Researcher: The target is a Knr4/Smi1-like domain-containing protein from Actinomycetes: MTDDPDRPEDTMHWAVEELGRVMRPPAGGGDTVDWEALRAETGWELPVDYRDFVAVYGLGAIGDSIGILTPAFGGYPYEDHLLHGTEWPPEDGTLTWASNEAGDDFLWTCVGEPDEWRVVFRPRNRRGEHQYDMGMAEFLLRLVRREIRPPLGAELEFPATFVSWREEETRLLDEDGDLEGF

The starting design is a 63-residue minibinder: MRRREYTREDLRELLRAIQKDEPGLRRWLRENAGIDANYGPFAVYLAAHKVLREIRREIERRR

Predicted complex (target, then binder):
């Protein structure tokens, strides 16, 4: 449990709360990340809605198509998919927070304070970006609710679901053990 | 693509590769599943989880 005096106690970003009502979070929760250590080591400070999304959902994919990039988390040997060892400030002024199998980027333009960063969808072939005046959790919520037209590469099948890769891998390891252990 | 019969050892190897590093995972997918996901570092993990589910289904079918 974090005791961050700079946040109202027990407050979750509104878009993540709403997302939880329409896209079921993993039963075991998301990932536990030491955000203070990440900031101290890299200089990166990340938006509240992203940090809340990671805590609730974690590493995984929406609709088996939009993969959410998270940093390495304690006790699990996943690579840092978010920063790739980079330090603040970003070379291009952007940071990718999600991607799909085509290699398209869901990114922020890192302008202003982290909670002011805005979403851009950037296709890999670089033909036309799609800009949204909102943060990532609101963007995902509106996409899941069909409130915005998805860009090509961000279409979802409905009902939209989230698959936690940590839980998927754990289930598969348990099933493999059951097949061999008995 | 030519069908390859997956085994329990393939499942273990893929899970280990996912949990270790991207170069090993990319190599495993290329050599064992015929997948070359060179579009970005994260695309290979999306592909890997789809292959995990395929392997599980095949193992279950064989009893």

What is the site like?

Modeller: A target helix carries W165, L172 and several acidic residues. Beside it are strands bearing G67 and S99, and a loop with Y76 and Y78. The binder approaches mainly with helices 1 and 3. All structures and effects on binding here are computed predictions, not laboratory measurements. Each variant is compared with the reference, the best design so far.

Researcher: What happens with L15N, H49Y, K50E and R53I in the binder?

Modeller: L15 rests on target E169, L172 and L173, and H49 touches W165 and hydrogen-bonds to E169. K50 pairs with target E101, and R53 with D64 and E168. The modelled interaction gets much weaker, and no reliable placement emerges. Removing two positive charges and adding a negative one probably suits this acidic surface poorly.

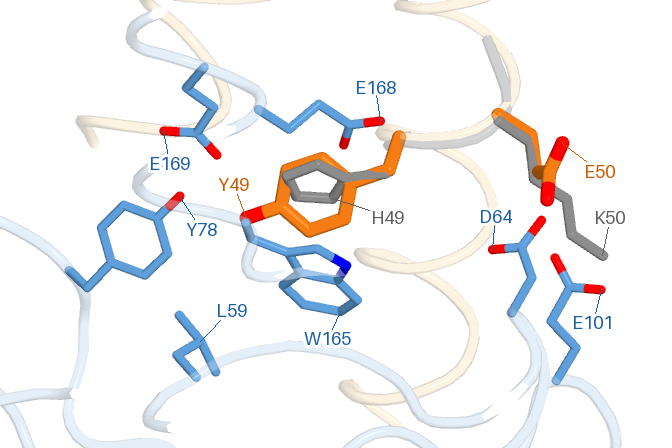
H49Y and K50E are overlaid on the earlier pose near target E101, W165 and E169, with old side chains gray, new ones orange and target residues blue. Only one of the repeated predictions is pictured each time, with dashes for its possible hydrogen bonds; a bond that most other predictions lack is treated as absent in the text.

Researcher: And L15R with H49W?

Modeller: Both original residues lie against the target helix and share E169 as a partner. The predicted effect is negative. R15 forms a salt bridge with target D176 as binder R12 loses its own, and W49 covers target W165, E168 and L172. The lost hydrogen bond to E169 may outweigh the added surface.

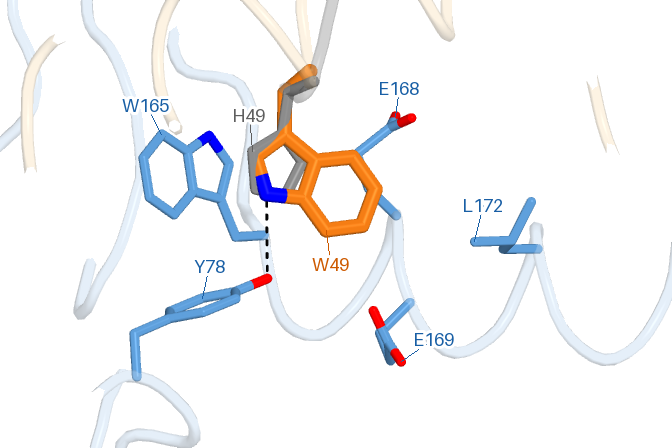
H49W is shown with target W165, E168, E169 and L172.

Researcher: What about R12H, L15Y, F42E and K50R?

Modeller: R12 pairs with target D176 and E180, L15 lies on the helix, and K50 pairs with E101. F42 sits in a pocket including target L59, G67, I68, L69 and W165. The modelled interaction gets weaker. R50 keeps its salt bridge, and H12 and Y15 reach target F182, but E42 retains only L69 and a hydrogen bond to H84. A carboxylate is probably a poor filling for that largely nonpolar pocket.

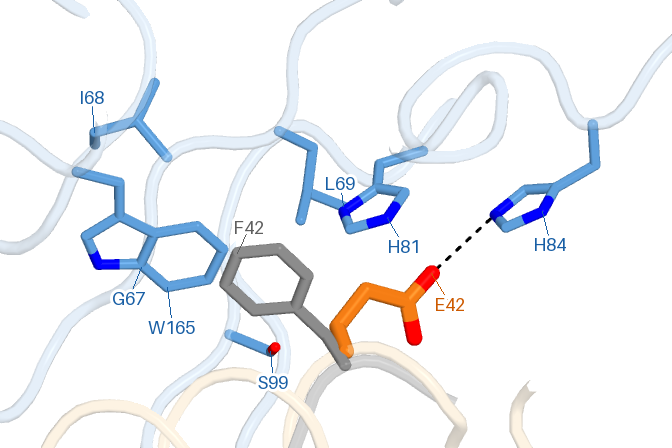
F42E is shown with target G67, I68, L69, H84 and W165.

Researcher: How do R12A and L46I fare?

Modeller: R12 has those acidic partners, and L46 touches target N100, E101 and W165. The predicted effect is positive, so this becomes the reference. A12 gives up the salt bridges, while I46 keeps the leucine's contacts and adds target S65, G67 and S99. Its branching near the backbone may fit the strands better, though neither replacement appears alone.

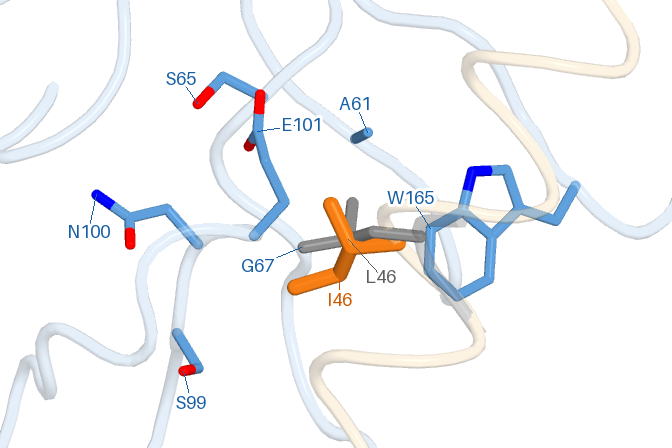
L46I is shown with target S65, G67, S99, N100 and W165.

Researcher: What follows from L11M, F42Y, Y45N and L52I?

Modeller: L11 grazes target L172 and L52 rests on it. F42 fills its pocket, and Y45 lies against target Y78 and W165. The modelled interaction gets much weaker. M11 settles onto L172, but I52 and N45 hardly reach their partners, and Y42 keeps only L69. Losing aromatic packing at both 42 and 45 is the likely cost.

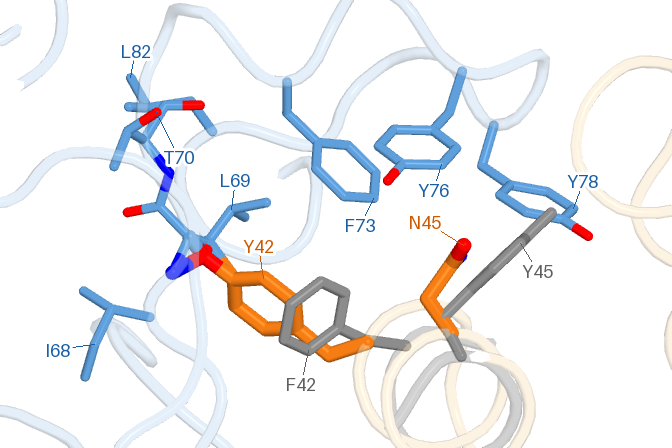
F42Y and Y45N are shown with target L69, F73, Y76 and Y78.

Researcher: And L15K, F42Y, R56L and R57H?

Modeller: L15 is on the target helix and F42 in the pocket. R56 touches target L172 and pairs with E175, but lies near the similarly charged R171. R57 has no stable partner. The predicted effect is strongly negative. K15 and L56 touch only L172, and H57 stays free. Y42 meets target L69, H81, H84 and S99 instead of filling the pocket as before, which suggests that its hydroxyl fits badly.

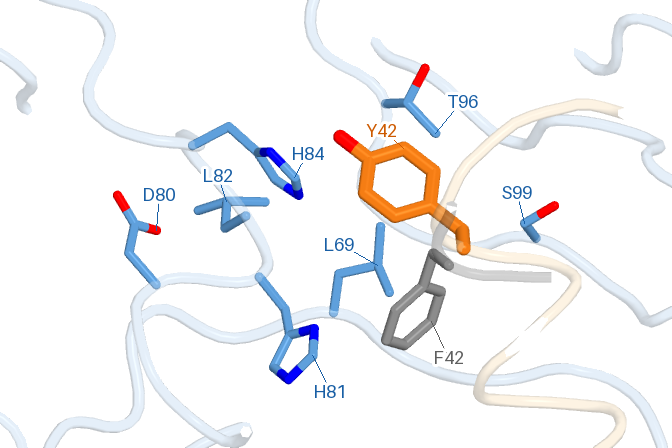
F42Y is shown with target L69, H81, H84 and S99.

Researcher: What do F42K, K50A and R56D do?

Modeller: F42 occupies the pocket, K50 touches target D64 and pairs with E101, and R56 pairs with E175. The modelled interaction becomes much weaker. The binder shifts, K42 holds only target L69, and A50 has no lasting contact. D56 pairs with target R171 but faces the negative E175. An emptied pocket and lost salt bridges plausibly both contribute.

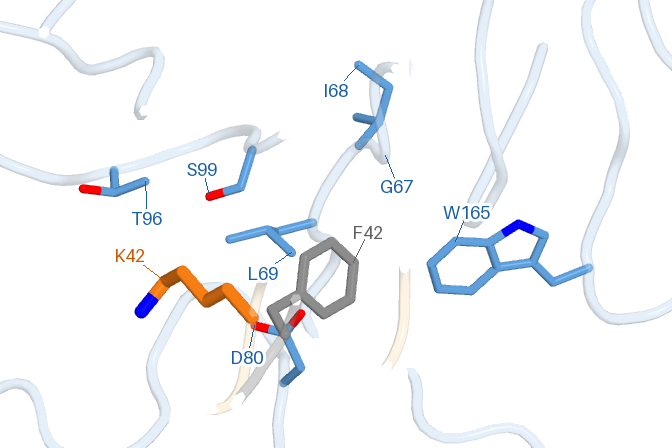
F42K is shown with target G67, I68, L69 and W165.

Researcher: How about Y39G, F42H and Y45F?

Modeller: Y39, in a binder loop, touches target E101. F42 is in the pocket, and Y45 meets target Y78 and W165. Here the predicted effect is negative. G39 only brushes target R124, H42 touches G67, L69 and S99, and F45 keeps Y78. Both 42 and 45 lose W165, perhaps because the smaller, polar histidine seats this helix less well.

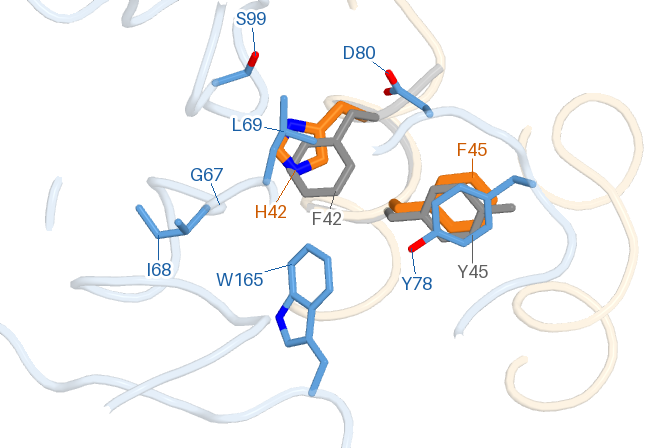
F42H and Y45F are shown with target G67, L69, Y78, S99 and W165.

Researcher: What comes of I18F, P41N, A47N and K50Y?

Modeller: I18 rests on target Y78, P41 and A47 graze D80 and E101 respectively, and K50 pairs with E101. The modelled interaction gets much weaker. F18 reaches target E169, and Y50 hydrogen-bonds to the backbone of S65, G67 and S99, while the asparagines touch little. The binder shifts, and its Q19 loses a hydrogen bond to E169. The larger rings may gain their contacts by displacing the rest.

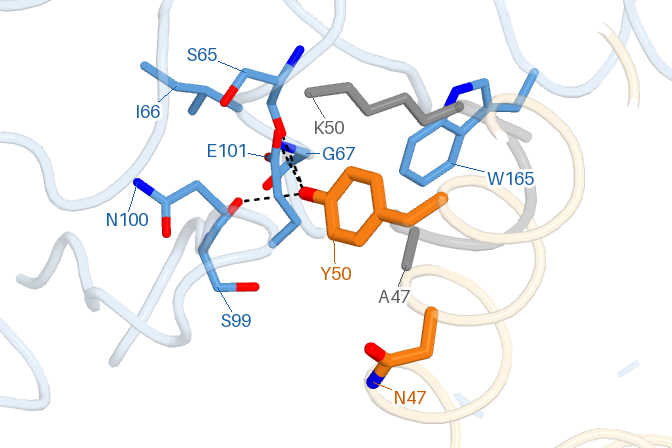
K50Y and A47N are shown with target S65, G67, S99 and E101.

Researcher: And Y39F, A43Y, Y45F and E58R?

Modeller: Y39 touches target E101, A43 hardly reaches N100 and E101, and Y45 meets Y78 and W165. E58 has no stable partner. The modelled interaction gets stronger, and the variant becomes the reference. F39 meets target R124, while Y43 covers S99 and G103 and hydrogen-bonds to D105. F45 nestles among target F73, Y76, Y78 and W165, and R58 stays free. Filling the space at 43 and extending the aromatic cluster probably help, but Y45F also appears in an earlier unfavorable variant, so the credit stays with the combination.

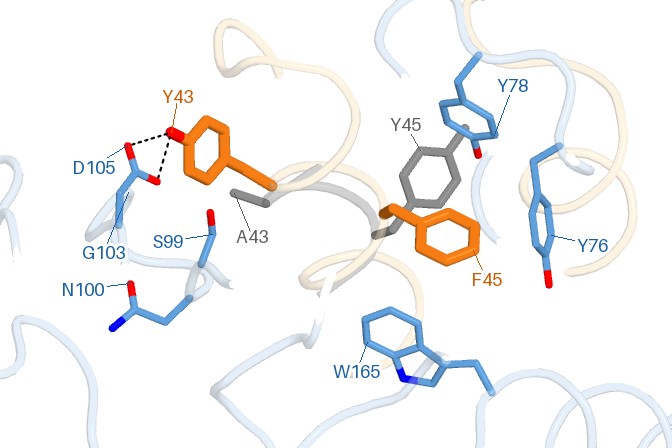
Y45F and A43Y are shown with target Y76, Y78, S99, D105 and W165.

Researcher: What happens with F45W and R56I?

Modeller: F45 sits in that aromatic cluster, and R56 touches target L172 and pairs with E175. The predicted effect is negative. W45 keeps target W165 and gains H81, but leaves F73, Y76 and Y78, so it may be too bulky. I56 retains L172 with nothing polar to offer its charged neighbors.

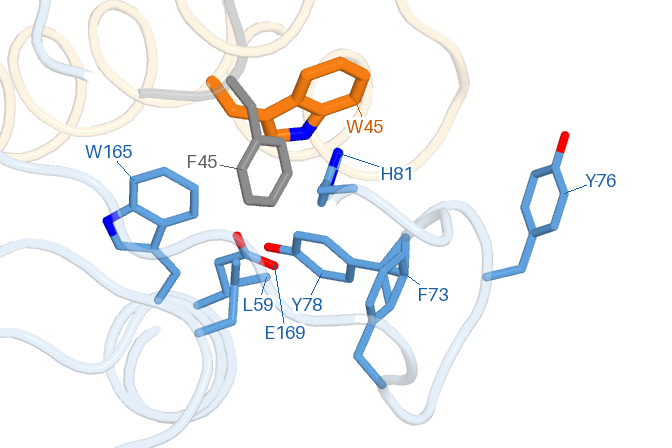
F45W is shown with target F73, Y76, Y78, H81 and W165.

Researcher: How do K20R, P41G, F42H and Y43M fare?

Modeller: K20 grazes target P77, P41 rests on Y78 and D80, F42 fills the pocket, and Y43 bonds to D105. The modelled interaction gets much weaker. R20 changes little, G41 hardly touches D80, and M43 keeps only G103. H42 hydrogen-bonds to target D80 and S99 but leaves L59, G67, I68 and W165. Those bonds apparently cannot make up for the packing lost across this stretch.

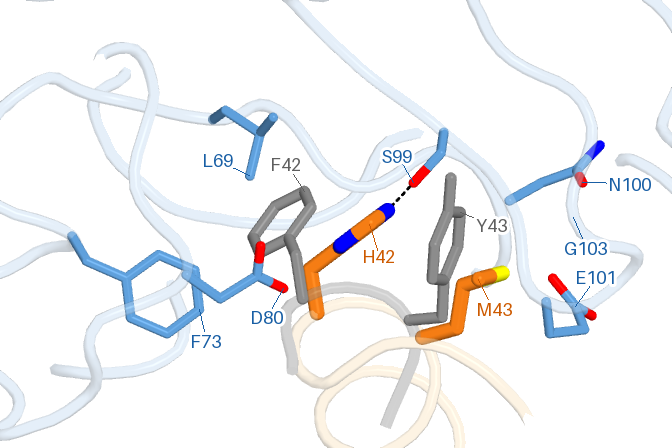
F42H and Y43M are shown with target L69, F73, D80, S99 and G103.

Researcher: What about R8E and R56D?

Modeller: R8 pairs with target D176 and D178, and R56 with E175. The predicted effect is strongly negative, with no dependable pose from which to read new contacts. Both replacements put a negative charge beside acidic target residues, so repulsion is the likely reason.

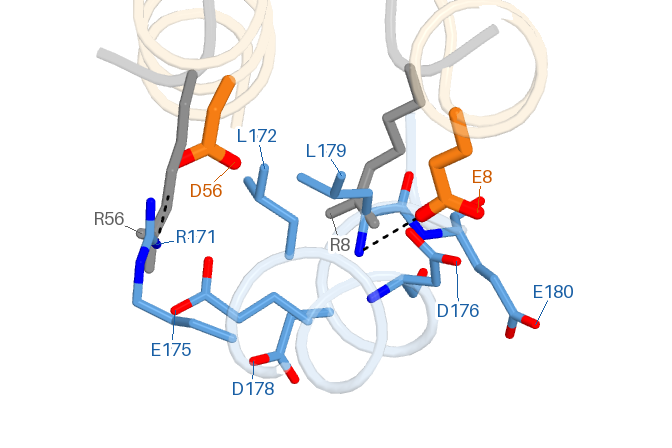
R8E and R56D are shown with target R171, E175, D176 and D178.

Researcher: And A12R, A37V and R56Q?

Modeller: A12 touches target L179 and F182, A37 has no stable partner, and R56 lies on L172 between R171 and E175. The modelled interaction gets stronger, making this the reference. The restored R12 pairs with target D176 and D178, while V37 stays free. Q56 keeps L172 and hydrogen-bonds to E168 and R171. A neutral amide may suit these mixed charges by bonding without repelling either, although R12 could also explain the gain.

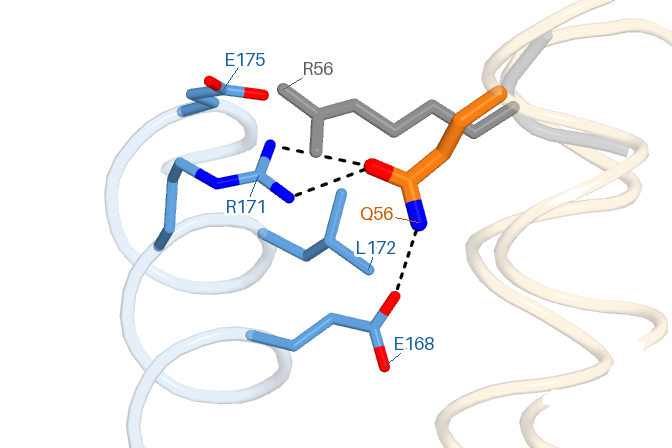
R56Q is shown with target E168, R171, L172 and E175.

Researcher: What do Y43M, F45R, A47V and Q56D do?

Modeller: Y43 bonds to target D105, F45 sits in the aromatic cluster, A47 grazes E101, and Q56 bonds to E168 and R171. The predicted effect is negative. M43 loses D105, and V47 still hardly touches E101. R45 pairs with target D80 but keeps only W165 from the cluster, while D56 pairs with R171 and faces E175. The new salt bridges seem insufficient to repay the lost packing and hydrogen bonds.

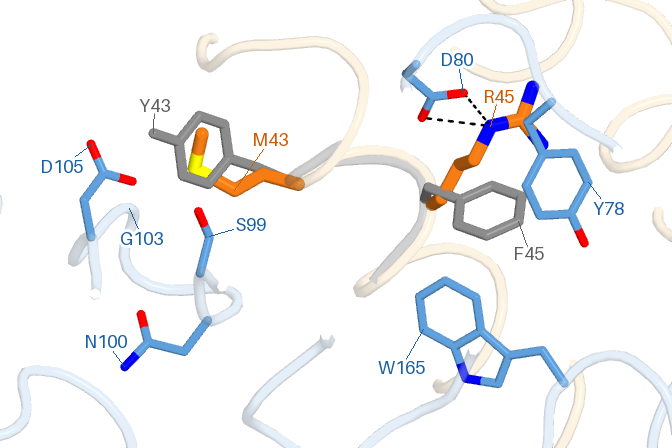
F45R and Y43M are shown with target Y78, D80, D105 and W165.

Researcher: Which design is best overall?

Modeller: The current reference, which carries A37V, Y39F, A43Y, Y45F, L46I, R56Q and E58R, with position 12 back to arginine. Its modelled interaction is much stronger than the starting design's, and its interface is predicted with confidence.

Its sequence is: MRRREYTREDLRELLRAIQKDEPGLRRWLRENAGIDVNFGPFYVFIAAHKVLREIQRRIERRR

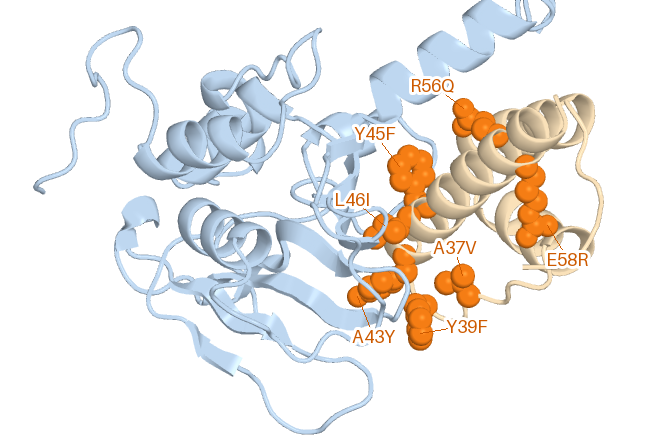
The final complex shows the target in pale blue and the binder in pale orange, with side chains that differ from the start as orange spheres.

Researcher: What does this target want from a binder?

Modeller: The predictions favor a core on helix 3, with F42 in the pocket by target L69, F45 in the aromatic cluster, I46 against the strands and Y43 reaching D105. Along the target helix, they favor nonpolar L15 and L52, H49 and Q19 bonding to E169, and a neutral polar residue at 56. Positive side chains at 8, 12, 50 and 53 complement the acidic rim.

They disfavor polar or charged replacements at 42, a small polar, charged or oversized residue at 45, and acids at 8, 50 or 56. Since every variant combines replacements, these preferences are inferred, with the most consistent support for keeping phenylalanine at 42.